Side-chain replacements in a nanobody designed against a jacalin-type lectin domain

The target was a jacalin-type lectin domain-containing protein from Caryophyllales, and the binder was a nanobody (VHH), numbered sequentially along its chain.

Target sequence: MAQAIAQKHMTEQYGPYGSQCPENYSFKLQEGESIKEVIVRHGFIVDAIGFVVAKPCGGTYTKMFGGTCGNESKIVLKCGEKITRISGTYGNYVYQGGQCLIATMKIHTNLCPNGYGPFGQGKGIEGTAKDFSSPCTLDGPIVGVFGRHHNYLESVGIFVEKKDCPCA

Starting binder: QVQLQESGGGLVQAGGSLRLSCAASGSIDSLEFVGWYRQAPGKQRELVAVIGRVRIFYADSVKGRFTISRDNAKNTVYLQMDSLRPEDTAVYYCNAVVDVHLVEDYWGQGTQVTVSS

The site consisted mostly of target loops, bearing F44, V94, Y95, Q121, K123, E126 and Y152, alongside strand residues such as D47, N71 and Y93. All structures and effects described here were computed by a structure prediction model and may differ from real binding. Each candidate was made from the best design so far and compared with it. Replacements always refer to the binder.

(1) Taken together, F to Y at position 33 (CDR1) and A to V at position 59 (CDR2) were predicted to disfavor binding. Binder F33 had rested against target Y95, while A59 only grazed target E126. The candidate could not be placed reliably on the target, leaving the cause unclear, and was dropped.

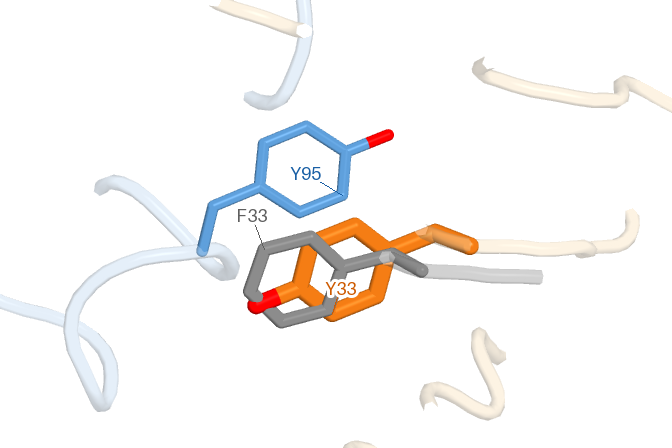
F to Y at position 33 beside target Y95, with the old side chain gray, the new one orange and target residues blue. Each close-up shows one of several predicted models, with close polar atoms joined by dashes; the text counts only contacts that most of the models share.

(2) For V to M at position 34 (CDR1) with F to W at position 57 (CDR2), the prediction was enhanced binding. Neither residue at position 34 made steady target contact. W57 kept the packing on target V94 and E126 and added a hydrogen bond to E126, which an indole can donate and a phenyl ring cannot. CDR3 contacts also shifted, with binder H101 gaining a backbone hydrogen bond to target G43, so the cause was not isolated. Both replacements were kept.

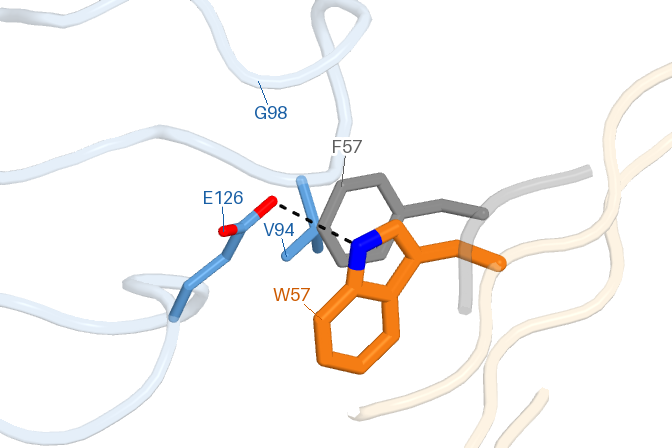
F to W at position 57, with target V94, G98 and E126.

(3) Relative to the best design so far, E to D at position 104 (CDR3) gave a binder predicted to be about equivalent. Both acidic side chains merely brushed target F44, so shortening probably mattered little. E104 was retained.

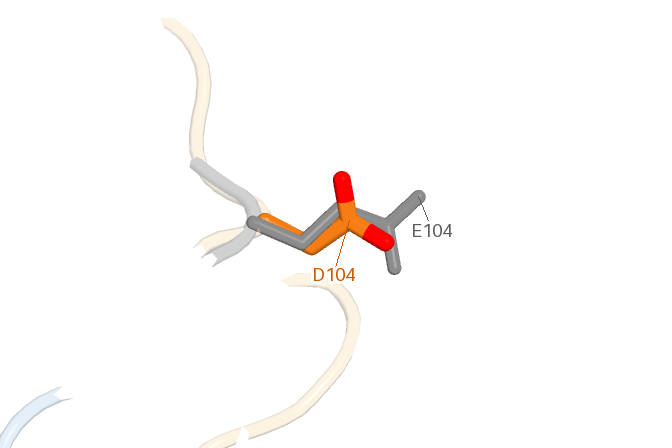
E to D at position 104, with no target residue close enough to be drawn.

(4) In combination, V to I at position 100 and D to V at position 105, both in CDR3, were predicted to disfavor binding strongly. Binder V100 had packed against target Y93 and Y95, and D105 had lain on target F44 and formed a salt bridge with K123. Valine cannot pair with lysine in this way, a possible cause, but no dependable complex emerged. The pair was discarded.

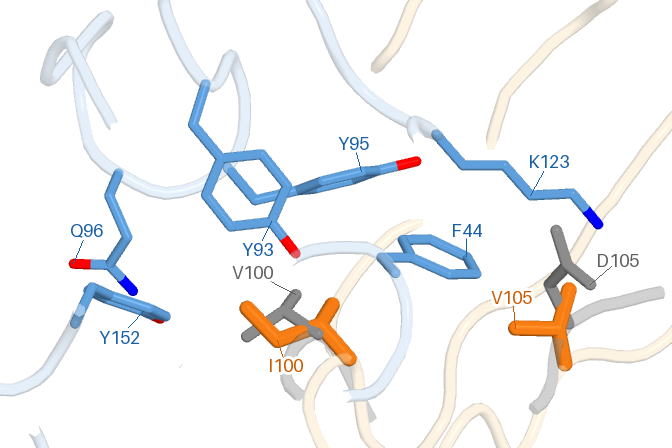
V to I at position 100 and D to V at position 105, with target F44, Y93, Y95 and K123.

(5) For N to L at position 95 with V to S at position 97, both in CDR3, the prediction was greatly reduced binding. Binder N95 had hardly reached target Y95, whereas V97 had packed against both that ring and target F44. A small polar serine may suit this aromatic surface poorly, although the candidate's placement was uncertain. Neither was kept.

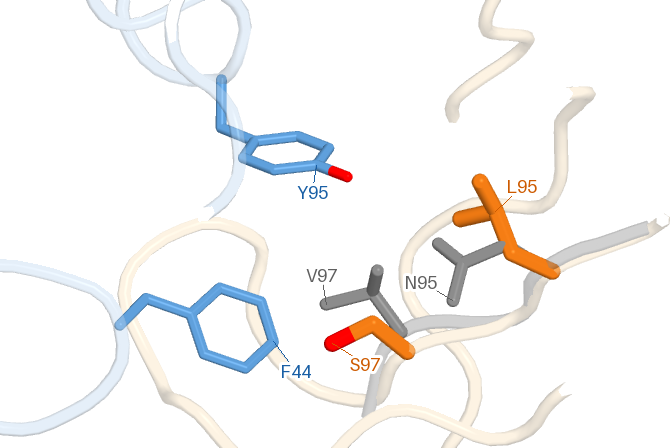
V to S at position 97 and N to L at position 95, laid onto the earlier pose, with target F44 and Y95.

(6) D to R at position 99 with E to Y at position 104, both in CDR3, made a poorer predicted binder. Both positions had been marginal to target F44, and neither gained contact. However, binder H101 lost its hydrogen bonds to target G43 and D47, and V100 its packing on target Y93, suggesting an indirect effect on the loop. The candidate was set aside.

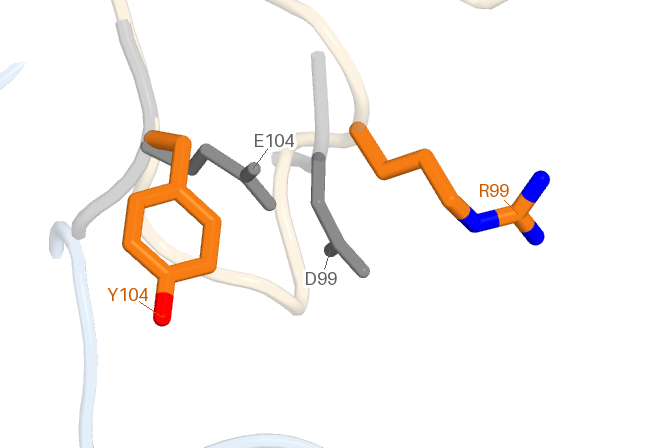
E to Y at position 104 and D to R at position 99, with no target residue within drawing range.

(7) Together, V to I at position 103 (CDR3) and D to Q at position 105 were expected to disfavor binding strongly. Binder V103 had sat against target G43 and Q121. Isoleucine added bulk there, and glutamine removed the charge facing target K123. Without a reliable model of the complex, either could have been responsible, and both were dropped.

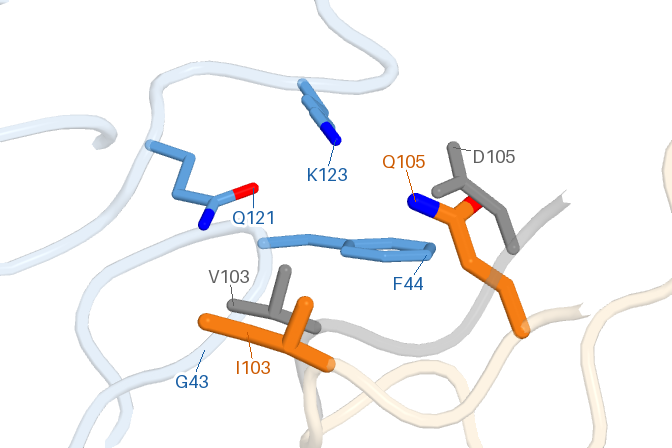
V to I at position 103 and D to Q at position 105, with target G43, F44, Q121 and K123.

(8) For L to R at position 102 (CDR3) with E to W at position 104, the prediction was reduced binding. Binder L102 had packed against target G70 and N71, whereas R102, like W104, only skimmed target F44. Binder H101 also lost its backbone bond to target G43. The larger side chains apparently offered nothing in return and were not kept.

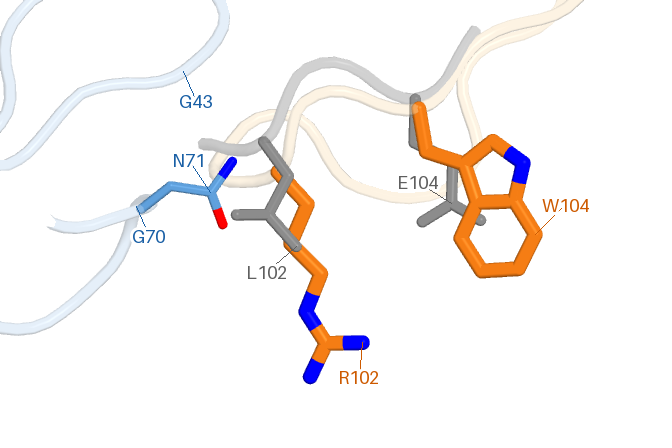
L to R at position 102 and E to W at position 104, with target G43, G70 and N71.

(9) Against the best design so far, H to T at position 101 (CDR3) gave a poorer predicted binder. The histidine had hydrogen-bonded to target G43, D47 and Y152 and packed against C69. Threonine, probably too short to span this pocket, held no steady contact, and binder V100 left target Y93 and Y95. A new backbone bond from binder L102 to target F44 did not appear to compensate. H101 stayed.

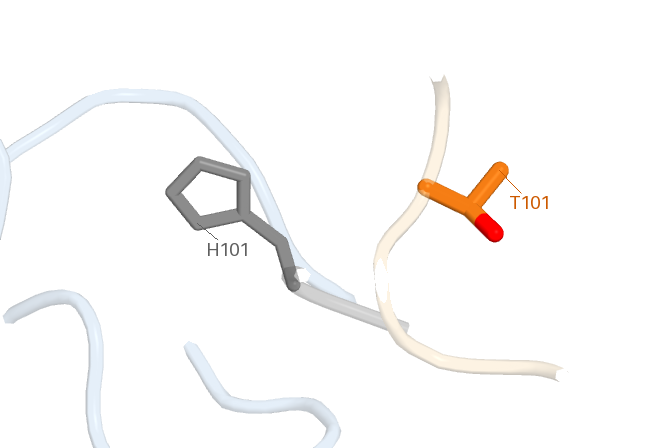
H to T at position 101, with the old binder laid onto the new pose and no target residue near enough to show.

(10) On its own, V to R at position 100 was predicted to favor binding. Arginine gave up valine's contacts with target Y93 but kept Y95, packed against F44, bonded to the F44 backbone through its own, and hydrogen-bonded to Y152. A long chain with a polar tip plausibly suited these aromatic rings, even though binder H101 lost its bonds to target G43 and Y152. R100 was carried forward.

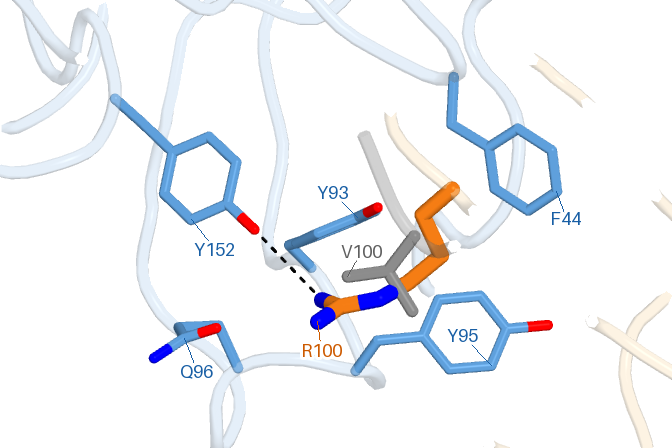
V to R at position 100, with target F44, Y93, Y95 and Y152.

(11) For E to I at position 104, the prediction was enhanced binding. Neither side chain touched the target steadily, so the contacts did not explain the gain. I104 was kept.

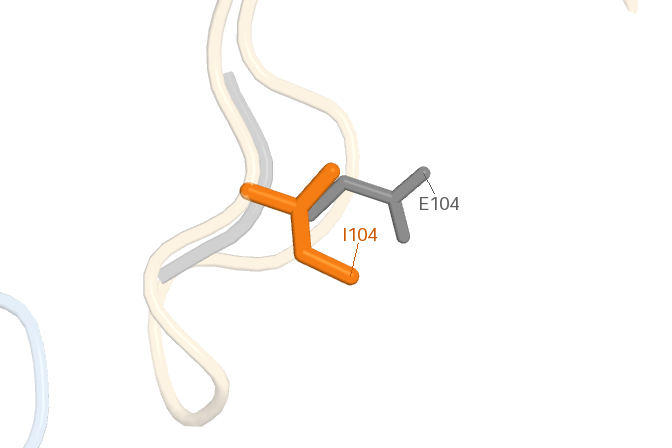
E to I at position 104, with no target residue close enough to be drawn.

(12) F to E at position 33 with N to D at position 95 made a far poorer predicted binder. The pair removed a ring from against target Y95 and put acidic groups nearby, where burying them might be costly. No trustworthy arrangement was found, and the candidate was dropped.

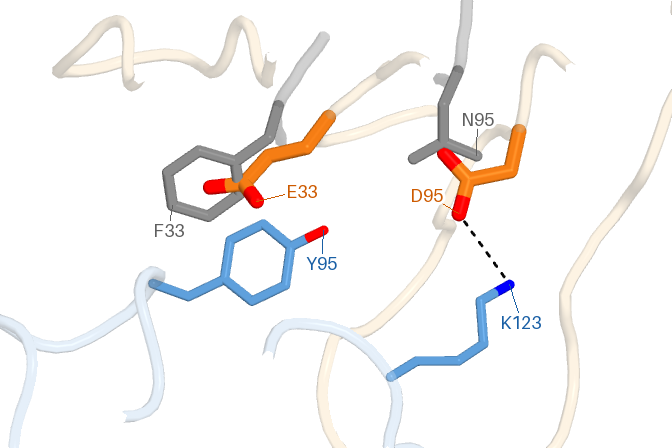
F to E at position 33 and N to D at position 95, with target Y95 and K123.

(13) Taken together, F to L at position 33 and D to I at position 105 were predicted to disfavor binding strongly. The binder gave up both an aromatic partner for target Y95 and an acidic partner for target K123. Its position became uncertain, and the two effects could not be separated. Neither replacement was retained.

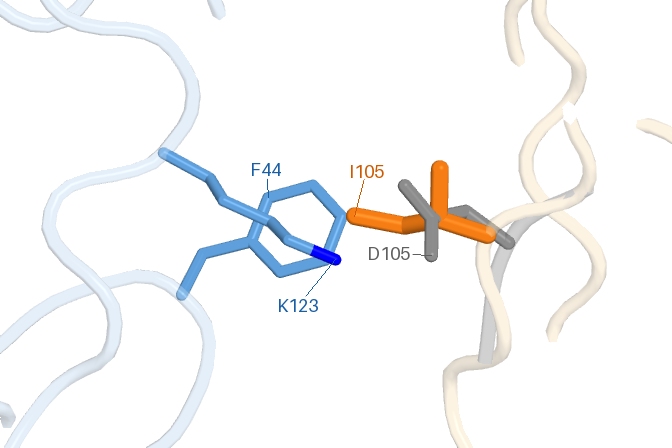
D to I at position 105, laid onto the earlier pose, with target F44 and K123.

(14) For V to L at position 50 (CDR2) with D to R at position 105, the prediction was greatly reduced binding. Binder V50 had packed against target Y95. Leucine might crowd that ring and arginine might repel target K123, but no reliable complex was available to confirm either. The pair was discarded.

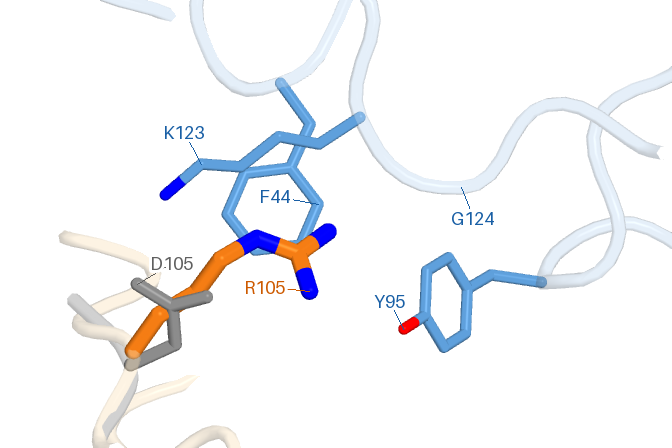
D to R at position 105, laid onto the earlier pose, with target F44, Y95, K123 and G124.

(15) F to L at position 33 with R to F at position 100 gave a far poorer predicted binder. Both original residues had packed against target Y95, and phenylalanine could not supply arginine's hydrogen bond to target Y152. This candidate also lacked a dependable placement and was dropped.

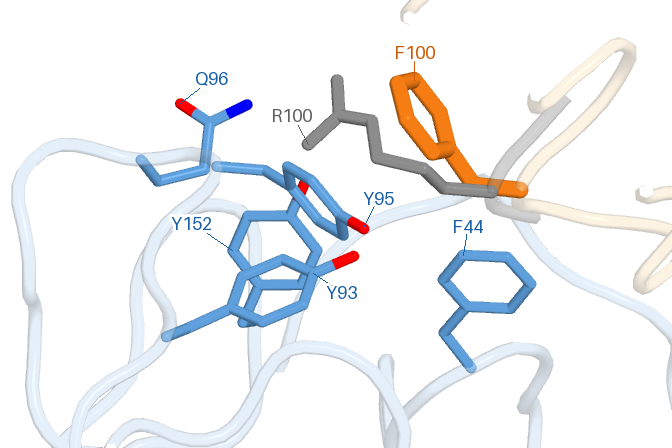
R to F at position 100, with target F44, Y93, Y95 and Y152.

(16) In combination, R to G at position 100 and D to E at position 105 were expected to disfavor binding strongly. Binder E105 preserved the packing on target F44 and the salt bridge with K123. G100 made only a backbone bond to target Y93, losing arginine's contacts with F44, Y95 and Y152. The missing side chain seemed the likelier cause, though it was not tested alone. Neither was kept.

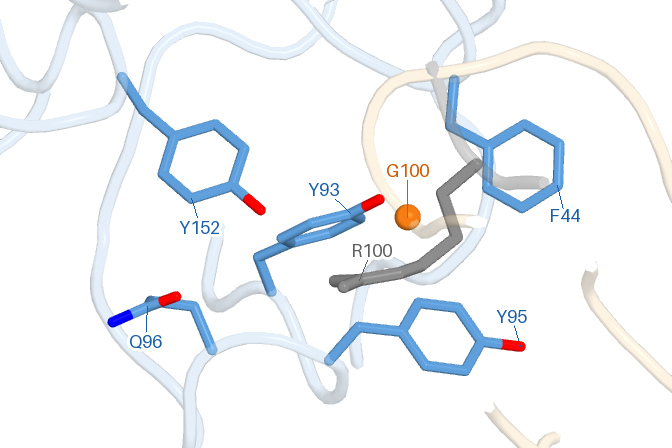
R to G at position 100, with target F44, Y93, Y95 and Y152.

(17) For R to Q at position 100 with V to G at position 103, the prediction was enhanced binding. Binder Q100 kept the contacts with target F44 and Y152 and exchanged packing on Y95 for packing and a hydrogen bond with Y93. G103 traded valine's packing for a backbone bond to target Q121, while binder L102 gained one to target N71. Glycine may have let the loop settle closer, and the amide may have suited the tyrosine hydroxyls. Both were carried forward, their contributions unresolved.

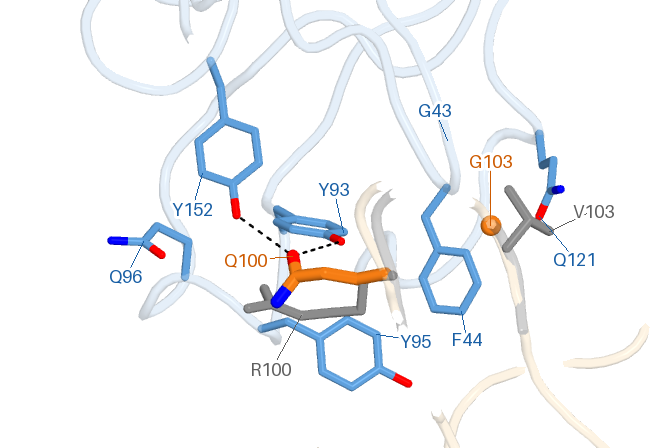
R to Q at position 100 and V to G at position 103, with target F44, Y93, Q121 and Y152.

(18) Relative to the best design so far, H to T at position 101 made a poorer predicted binder. Threonine still touched target C69 but lost the hydrogen bond to D47 and the packing on Y152, consistent with its shorter reach. H101 was retained.

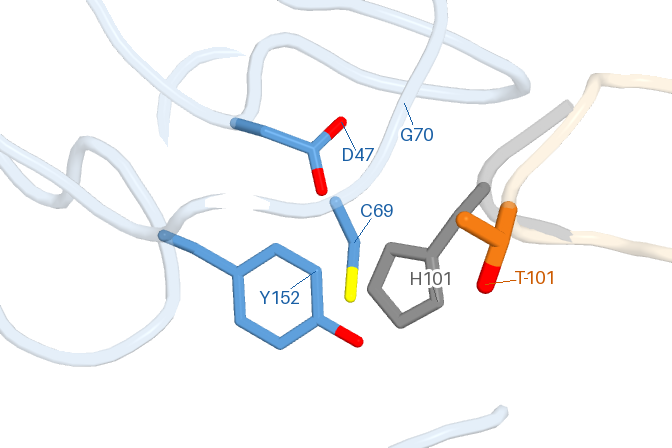
H to T at position 101, with target D47, C69, G70 and Y152.

The best design overall was candidate 17, carrying M34, W57, Q100, G103 and I104. It was predicted to bind far better than the starting design, and its interface was modelled with confidence.

Final binder: QVQLQESGGGLVQAGGSLRLSCAASGSIDSLEFMGWYRQAPGKQRELVAVIGRVRIWYADSVKGRFTISRDNAKNTVYLQMDSLRPEDTAVYYCNAVVDQHLGIDYWGQGTQVTVSS

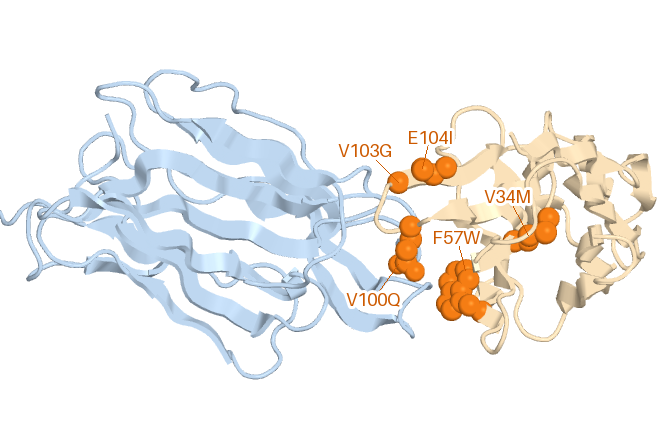
The final complex, with the target pale blue, the binder pale orange and side chains that differ from the start as orange spheres.

For this target, the predictions favored nonpolar cover for Y95 from binder F33, V50 and V97, and for V94 from binder L47 and W57. They favored a long, hydrogen-bonding side chain at binder position 100, arginine or glutamine, reaching target F44 and Y152, and histidine at position 101 against target D47, C69 and Y152. Glycine at binder position 103 was favored in company with Q100, and isoleucine at position 104 for reasons the contacts did not reveal. Aspartate at binder position 105 paired with target K123 in every design carried forward.

The clearest replacement to avoid was threonine at position 101. Candidates that altered binder F33, V50, V97 or D105, put glycine or phenylalanine at position 100, or introduced arginine at 99 or 102 with an aromatic residue at 104 also fared worse in the predictions. Those replacements always came in pairs, so the evidence against any single one remained indirect.